# Reading a minibinder's interface with chitooligosaccharide deacetylase

A methionine on a strand of chitooligosaccharide deacetylase offers a partner both a nonpolar side chain and a backbone open to hydrogen bonding. Facing it is a 70-residue helical minibinder. Every structure and outcome here is a computational prediction, and none comes from an assay.

Target: MDSTRSPMNARERVPFTAPHERPKLTLPGNARVAVWTILNIEVWEPDAAMPRTVLPPPMGQPLLPDIPNWAWHEYGMRQGFWRFMDVLTSRDLKATLALNGRCCEVYPQACAAARDAGFEFMGHGFVQRPMHKVEDQAAAIKATMAAIAEFTGKPPRGWESPGLTETAETADLLAEAGIEYVADWVLDDQPLDIKTRSGRLVSVPYTVEVNDVLMSAVEKKPSDEILRRGRDQFDRLYKEGETGPKIMAISIHPYLTGAPHRIRYLEELYDYILGHEDVVMWTGEQILDWYRGQVPAAR

Starting binder: MESRLERYRRLLRVWLEERSAGRPAGEGLTEEERRELSEVYRAVNEDPSYPDWGEARRIYAEALREFLRR

Predicted complex (target, then binder):
């Protein structure tokens, strides 16, 4: 942190621009949309309160350990993750993992399968804790990056904070640690630079409303909502992409869309998208490289 | 005589037919054919620098749309 001034606020980091003021970008091959799958791999401690619940407490008060909700999440890693691997690899799609650093220790077989399939590893905190509650963010970021680098042989280039949470300092700390892009900022349908006190940081836009935590856990929509909303989102971005490329993120969690009654709708969504000619299916780092190849760093 | 794109179209149809029937992908293909298809299939999804990418992408999208109508 710069010792002579307060951190930039969000408006200072990303000054408003209208769409006609933004750089003219082109995806290769005249593609209109780059579709980005974020596969969330999270660790939930069995003795801690569970932030997501499928069963409310029987007597109206939280009970610890919260075995039914922990076990529901664990089912995701035991079954749902492997269904995602089948859906993605049978279509030769690569995902970006949003990965808690501790998952390399707790779920090494899942991490190895993703690494061997060529998926990108993006940092997601060391454990699933909001950045505001992390006592030493810089240390947690470094520990996350180190765990991923040890497991995969290279540090992550991207970051998505648990719950998309950021303090006023988080963006600066990420850039200083060597993170090149962040998914926390749902600002736009195209990437953009986020100002930091040092180092370049790019926002790769997160499509927050195409996220199965929002649809299935918060809004409690029917099993097919990822398909219905995903098609509507894609159709509009595909139309608009004729005059400027769009990013569409699809964020999935093993214990949600990996459930047997939901997984077919993810398959149908991918098949719907893949039936369009003017799309590319990219990881976050591929989007980053494309964007930086067209938009030089600000001088 | 079969061009690379004609071969790709043929292998892709076998692959899609297996997938739509619920069988493990690639059972109707040799291991060599599976490797060949997978290289083009992956490139079509993510690598527009691949030779004839636009036409390969079009072949994939058309074949997939045909199978989804069934």
């Amino acid at each position: 942190m710069d010792s002579t001034r307060s951190p930039m606020n969000a408006r200072e980091r990303v000054p408003f621009t209208a769409p006609h003021e933004r750089p003219k970008l082109t995806l290769p091959g005249n593609a209109r949309v780059a579709v980005w799958t974020i596969l969330n791999i999270e660790v939930w401690e069995p003795d801690a309160a569970m932030p997501r619940t499928v069963l409310p407490p029987p007597m109206g008060q939280p009970l610890l350990p919260d075995i039914p909700n922990w076990a529901w999440h664990e089912y995701g890693m035991r079954q749902g993750f492997w269904r995602f691997m089948d859906v993605l690899t049978s279509r030769d799609l690569k995902a970006t993992l949003a990965l808690n650093g501790r998952c390399c220790e707790v779920y090494p077989q899942a991490c190895a399968a993703a690494r061997d399939a060529g998926f990108e590893f993006m940092g997601h905190g060391f454990v699933q804790r909001p950045m505001h509650k992390v006592e030493d963010q810089a240390a947690a970021i470094k520990a996350t990056m180190a765990a991923i680098a040890e497991f995969t042989g290279k540090p992550p280039r991207g970051w998505e904070s648990p719950g998309l949470t950021e303090t006023a300092e988080t963006a600066d700390l990420l850039a200083e640690a060597g993170i090149e892009y962040v998914a926390d900022w749902v600002l736009d349908d195209q990437p953009l630079d986020i100002k930091t006190r040092s180092g370049r940081l790019v926002s790769v836009p997160y499509t927050v409303e195409v996220n199965d935590v929002l649809m299935s856990a918060v809004e409690k929509k029917p099993s097919d909502e990822i398909l219905r909303r995903g098609r509507d989102q894609f159709d509009r971005l595909y139309k608009e992409g004729e005059t400027g490329p769009k990013i569409m993120a699809i964020s999935i969690h093993p214990y949600l869309t990996g459930a047997p009654h939901r997984i077919r709708y993810l398959e149908e969504l991918y098949d719907y998208i893949l039936g369009h000619e003017d799309v590319v299916m990219w990881t976050g780092e591929q989007i980053l490289d494309w964007y930086r190849g067209q938009v030089p760093a600000a001088r | 005589m079969e061009s690379r794109l004609e071969r790709y179209r043929r292998l892709l149809r076998v692959w899609l037919e297996e997938r739509s029937a619920g069988r493990p992908a690639g059972e109707g293909l040799t291991e060599e054919e599976r490797r060949e298809l997978s290289e083009v299939y992956r490139a079509v999804n993510e690598d527009p620098s691949y030779p004839d990418w636009g036409e390969a992408r079009r072949i994939y999208a058309e074949a997939l749309r045909e199978f989804l109508r069934r």

That methionine is target M281. On the binder's second helix, N45 hydrogen-bonds to its backbone and those of target R91 and D92, while E46 pairs with target K94. The third helix runs past target D271, L274, G275 and E277, and the first reaches target S90 and R91.

Each trial alters the best design so far, the parent sequence. Residues belong to the binder unless marked as the target's.

## Trial 1: L68P and R69S

Problem: What happens when proline and serine enter the binder's tail?

Solution: Computed binding goes up, and this becomes the parent sequence. P68 gives up leucine's contact with target D271, but S69 hydrogen-bonds to target R91 and D271, where arginine has no steady partner. A small hydroxyl may suit this charged patch, though neither substitution is tested alone.

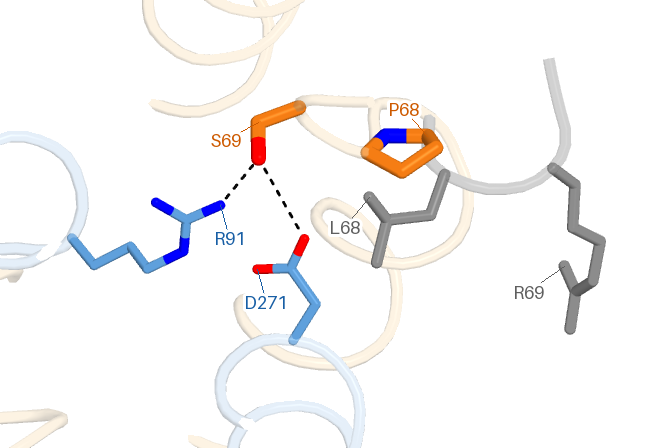
L68P and R69S near target R91 and D271, with the old binder overlaid on the new pose, old side chains gray, new ones orange and target residues blue. Only one of the repeated predictions is pictured each time, with dashes for its possible hydrogen bonds; the text follows the consensus of the predictions, so the two can differ.

## Trial 2: E46Q, Y60I and L64F

Problem: What if the second helix loses a charge while two third-helix side chains change shape?

Solution: The predicted loss is large. Q46 keeps the hydrogen bond to target Q286 but cannot form the salt bridge with target K94, and neighboring N45 loses its hydrogen bonds. I60 only grazes target L274, while F64 adds contact with target D271. The disrupted polar network is a plausible cause.

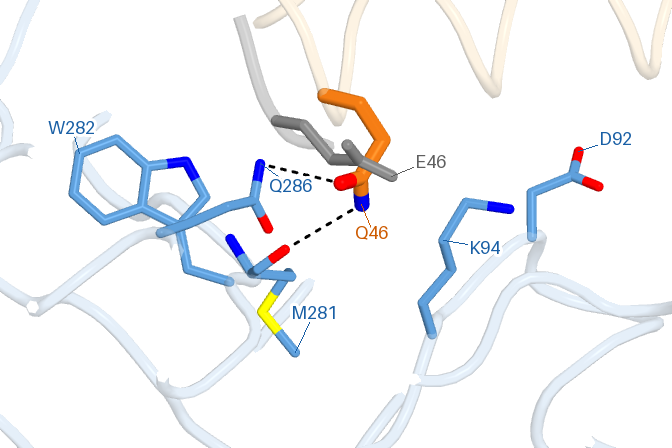
E46Q among target D92, K94, M281, W282 and Q286.

## Trial 3: Y41N, R58N and L64K

Problem: How do two asparagines and a lysine fare on the second and third helices?

Solution: The variant is expected to be a far weaker binder, and it cannot be placed reliably. In the parent sequence, Y41 lies against target R91 and D92, R58 pairs with target E277, and L64 rests on target L274. Asparagines may lack the reach, and lysine may be a poor partner for leucine.

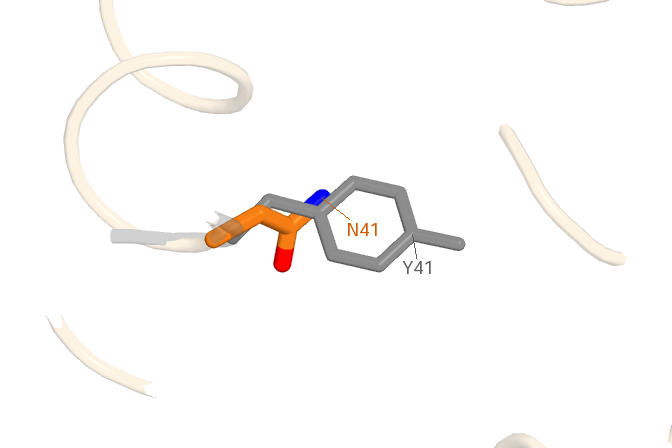
Y41N, with the old binder overlaid on the new pose.

## Trial 4: W15Y and P48F

Problem: What follows from a smaller aromatic on the first helix and a new one in a loop?

Solution: Computed binding drops sharply, leaving the pose uncertain. W15 only brushes target S90, whereas P48 sits against target P28 and V280. Proline's compact, rigid ring may shape the loop in a way phenylalanine cannot, although W15Y could also contribute.

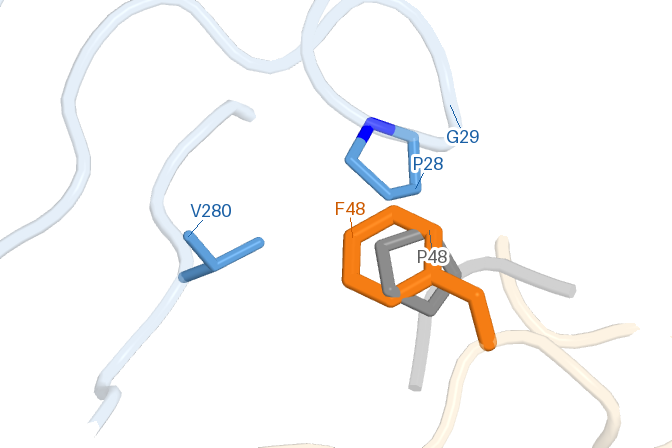
P48F beside target P28, G29 and V280.

## Trial 5: Y60A and R70K

Problem: What comes of removing a third-helix ring and exchanging the terminal arginine for lysine?

Solution: Predicted binding is about the same, so the parent sequence stays. A60 loses tyrosine's contact with target L274. R70 sits near the like charge of target R264, and K70 merely skims target R264 and E268. The ring at position 60 appears dispensable.

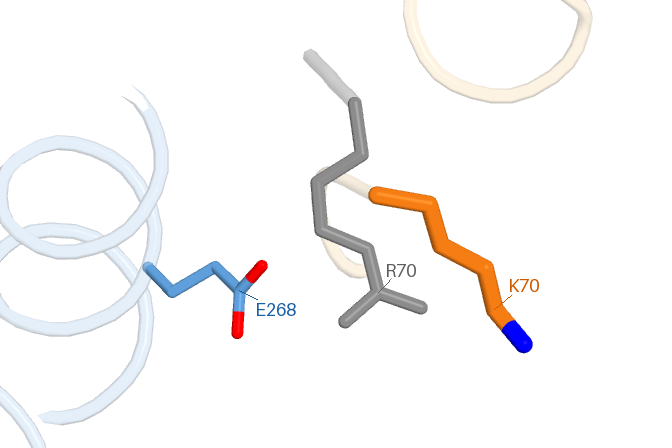
R70K beside target E268.

## Trial 6: R42Y and R57V

Problem: How does the complex respond when two helical arginines become uncharged?

Solution: The pair is predicted to destabilize it greatly, and no dependable pose emerges. R42 bonds to target D92 through its backbone, which tyrosine could also do. R57 hydrogen-bonds to the backbone of target L274 and H276, which valine's side chain cannot, making R57V the likelier cause.

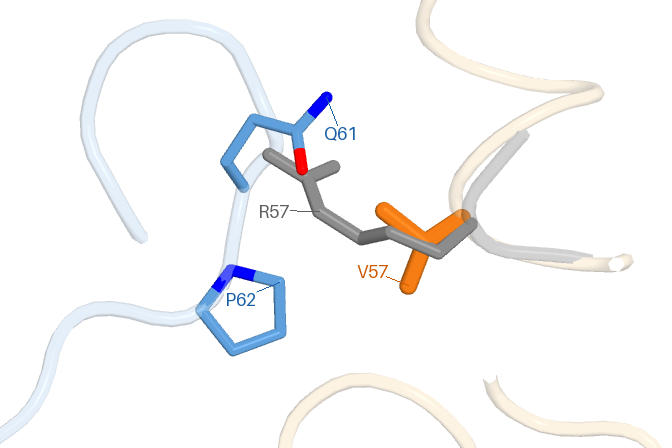
R57V with target Q61 and P62, the old binder overlaid on the new pose.

## Trial 7: P48W, R57H and R70N

Problem: What about histidine at 57, with tryptophan in the loop and asparagine at the terminus?

Solution: There is a large predicted loss, with no trustworthy placement. Histidine can donate hydrogen bonds but may not reach the target backbone as R57 does. Tryptophan may also crowd proline's spot beside target P28 and V280.

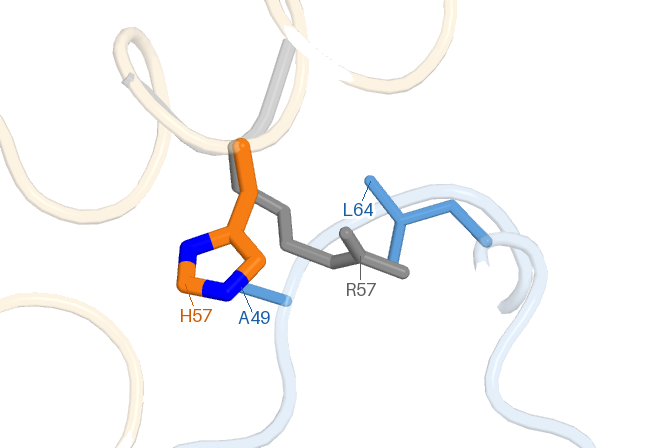
R57H with target A49 and L64, the old binder overlaid on the new pose.

## Trial 8: E46D and R57T

Problem: What if both positions stay polar but get shorter?

Solution: The substitutions are predicted to impair binding severely, and the new contacts are unresolved. Aspartate keeps the charge but may fall short of target K94 and Q286. Threonine probably cannot span arginine's distance to the target backbone.

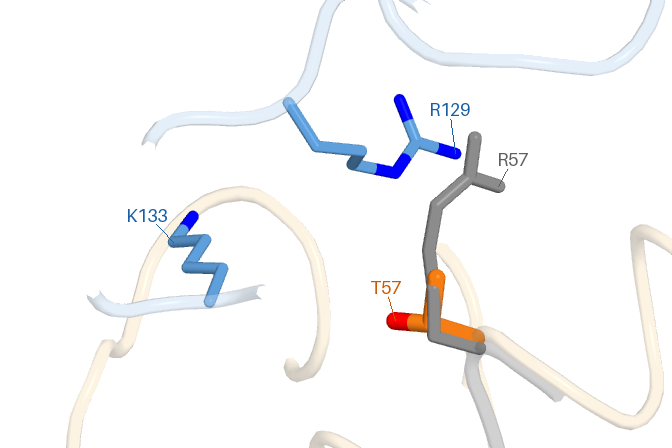
R57T with target R129 and K133, the old binder overlaid on the new pose.

## Trial 9: N45L, E46R and W53Y

Problem: How do a nonpolar residue, a reversed charge and a smaller ring combine?

Solution: Computed binding goes far down, without a settled pose. Leucine lacks the amide that N45 offers the backbone of target R91 and D92, and R46 would face the positive target K94. Tyrosine may also cover target V280 less fully than W53. Any of these could contribute.

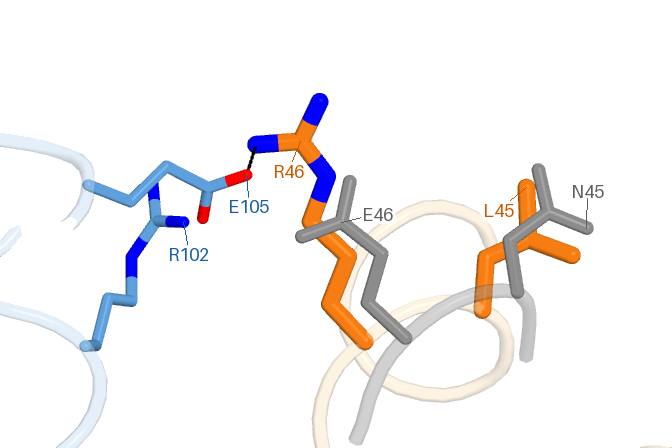
E46R and N45L with target R102 and E105, the old binder overlaid on the new pose.

## Trial 10: R19N and R58E

Problem: What if a first-helix arginine turns neutral and a third-helix arginine turns acidic?

Solution: A much weaker binder is expected, and its position is unclear. R19 hydrogen-bonds to the backbone of target S90, which asparagine may not reach. R58E would replace a salt bridge to target E277 with likely repulsion.

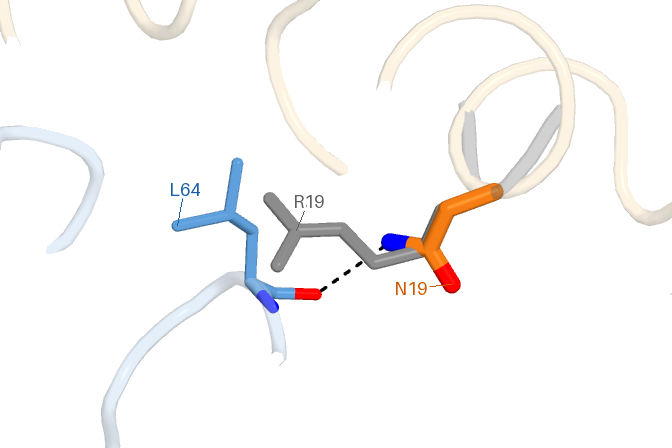
R19N with target L64, the old binder overlaid on the new pose.

## Trial 11: N45L, E46G and L64F

Problem: How does leucine at 45 fare alongside glycine at 46 and phenylalanine at 64?

Solution: The set is predicted to destabilize the complex strongly, and no reliable arrangement results. It removes the side chains that bond to target R91, D92, K94 and Q286, and glycine may loosen the helix. The effect of F64, replacing a leucine beside target L274, cannot be separated.

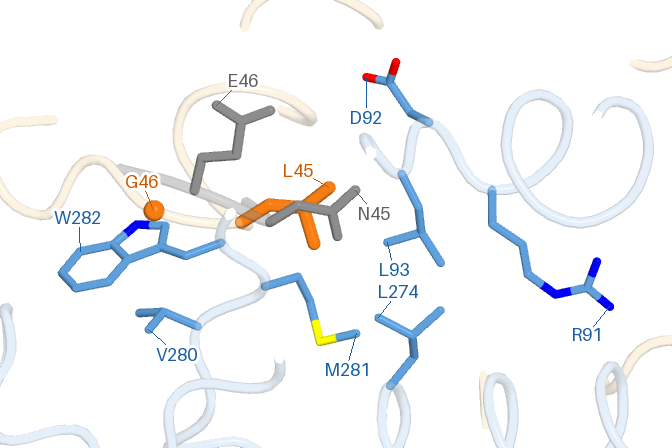
N45L and E46G among target R91, D92, L93, M281 and W282.

## Trial 12: Y41R, G54K and L64Y

Problem: What do two added positive charges and a tyrosine do on the second and third helices?

Solution: They bring a large predicted gain and enter the parent sequence. R41 keeps tyrosine's hydrogen bond to the backbone of target S90 and adds a salt bridge with target D92. Where glycine has no steady contact, K54 pairs with target D278 and bonds to the backbone of target G29. Y64 extends leucine's contact with target L274 to target D271. Matching the target's acidic residues probably helps, but the three substitutions share the credit.

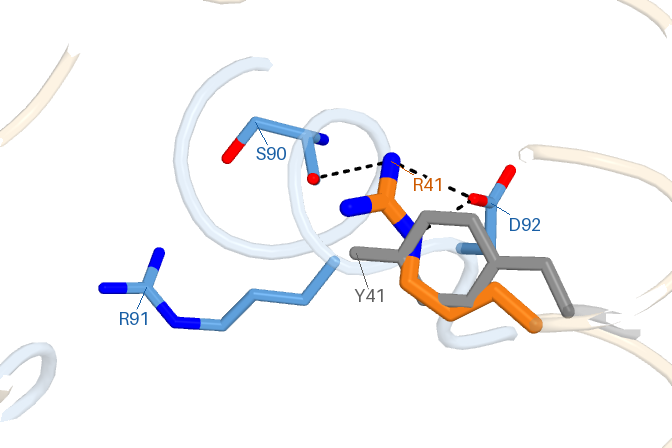
Y41R beside target S90, R91 and D92.

## Trial 13: S38A and Y60L

Problem: What happens when two hydroxyl-bearing helical residues become smaller and nonpolar?

Solution: The pair is predicted to improve binding and is carried forward. A38 loses serine's hydrogen bond to target D92, and L60 hardly reaches target L274. R41 gains contact with target R91, while R57 loses its bond to target L274. These contacts do not explain the gain, though alanine and leucine may help by favoring helices.

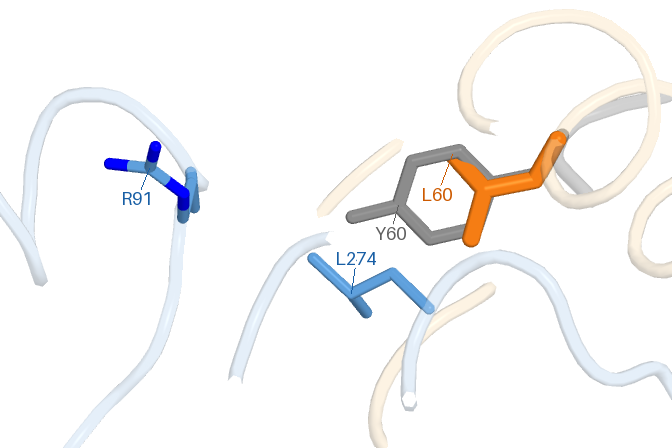
Y60L near target R91 and L274.

## Trial 14: N45D and Y64K

Problem: What if position 45 keeps its shape but turns negative, while 64 turns positive?

Solution: Computed binding falls steeply, and the binder has no convincing placement. Aspartate's side chain cannot donate asparagine's hydrogen bonds to the backbone of target R91 and D92. Lysine might pair with target D271, but it removes the ring lying against target L274.

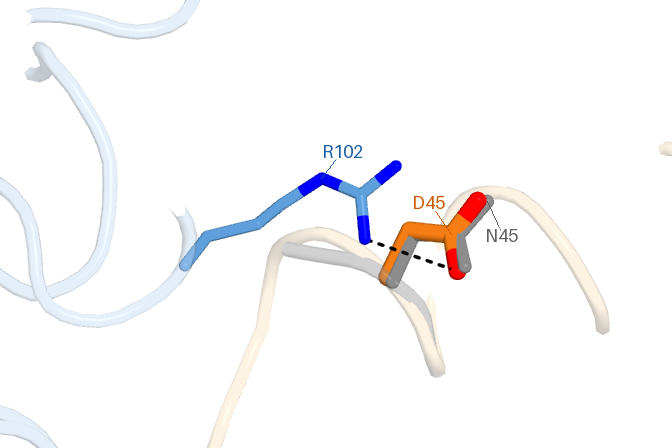
N45D with target R102, the old binder overlaid on the new pose.

## Trial 15: A61N and R65T

Problem: How does the third helix fare with one side chain lengthened and another shortened?

Solution: The variant is expected to be a weaker binder, so the parent sequence stays. N61 keeps alanine's contacts with target G275 and H276 and adds target E277. T65 loses arginine's hydrogen bond to the backbone of target G275, which may outweigh the added contact.

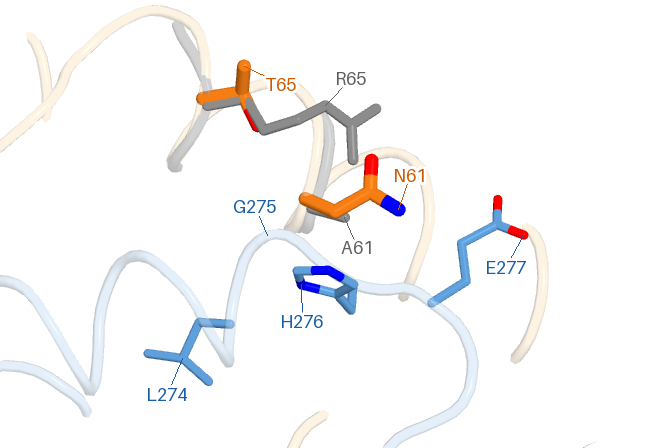
A61N and R65T beside target L274, G275, H276 and E277.

## The resulting design

The best design comes from trial 13 and carries S38A, Y41R, G54K, Y60L, L64Y, L68P and R69S. Its interface is modelled with confidence, and it is expected to be a far stronger binder than the start.

Final binder: MESRLERYRRLLRVWLEERSAGRPAGEGLTEEERRELAEVRRAVNEDPSYPDWKEARRILAEAYREFPSR

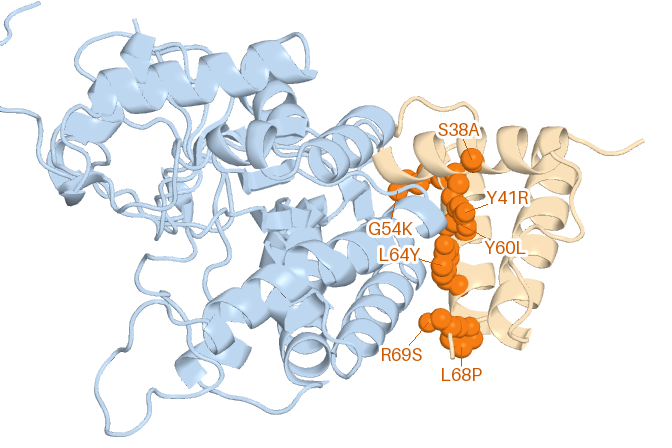
The whole final complex, with the target pale blue, the binder pale orange and side chains that differ from the start as orange spheres.

## What does this target want from a binder?

The predictions favor hydrogen bonds to the target's exposed backbone: asparagine at 45 for target R91, D92 and M281, and long arginines at 57 and 65 for target G275 to E277. They also favor complementary charges with enough reach: R41 for target D92, E46 for target K94, K54 for target D278 and R58 for target E277.

Around these, the favored design sets P48 and W53 against target V280, Y64 against target L274, and S69 and R19 beside target D271. Positions 38 and 60 accept helix-friendly nonpolar residues that make little contact.

Because the substitutions come in groups, each preference remains an inference. With that caution, the predictions argue against removing the amide at 45, shortening or neutralizing E46, shortening the arginines at 19, 57, 58 and 65, reversing a paired charge, and placing a bulky aromatic at 48 or lysine at 64.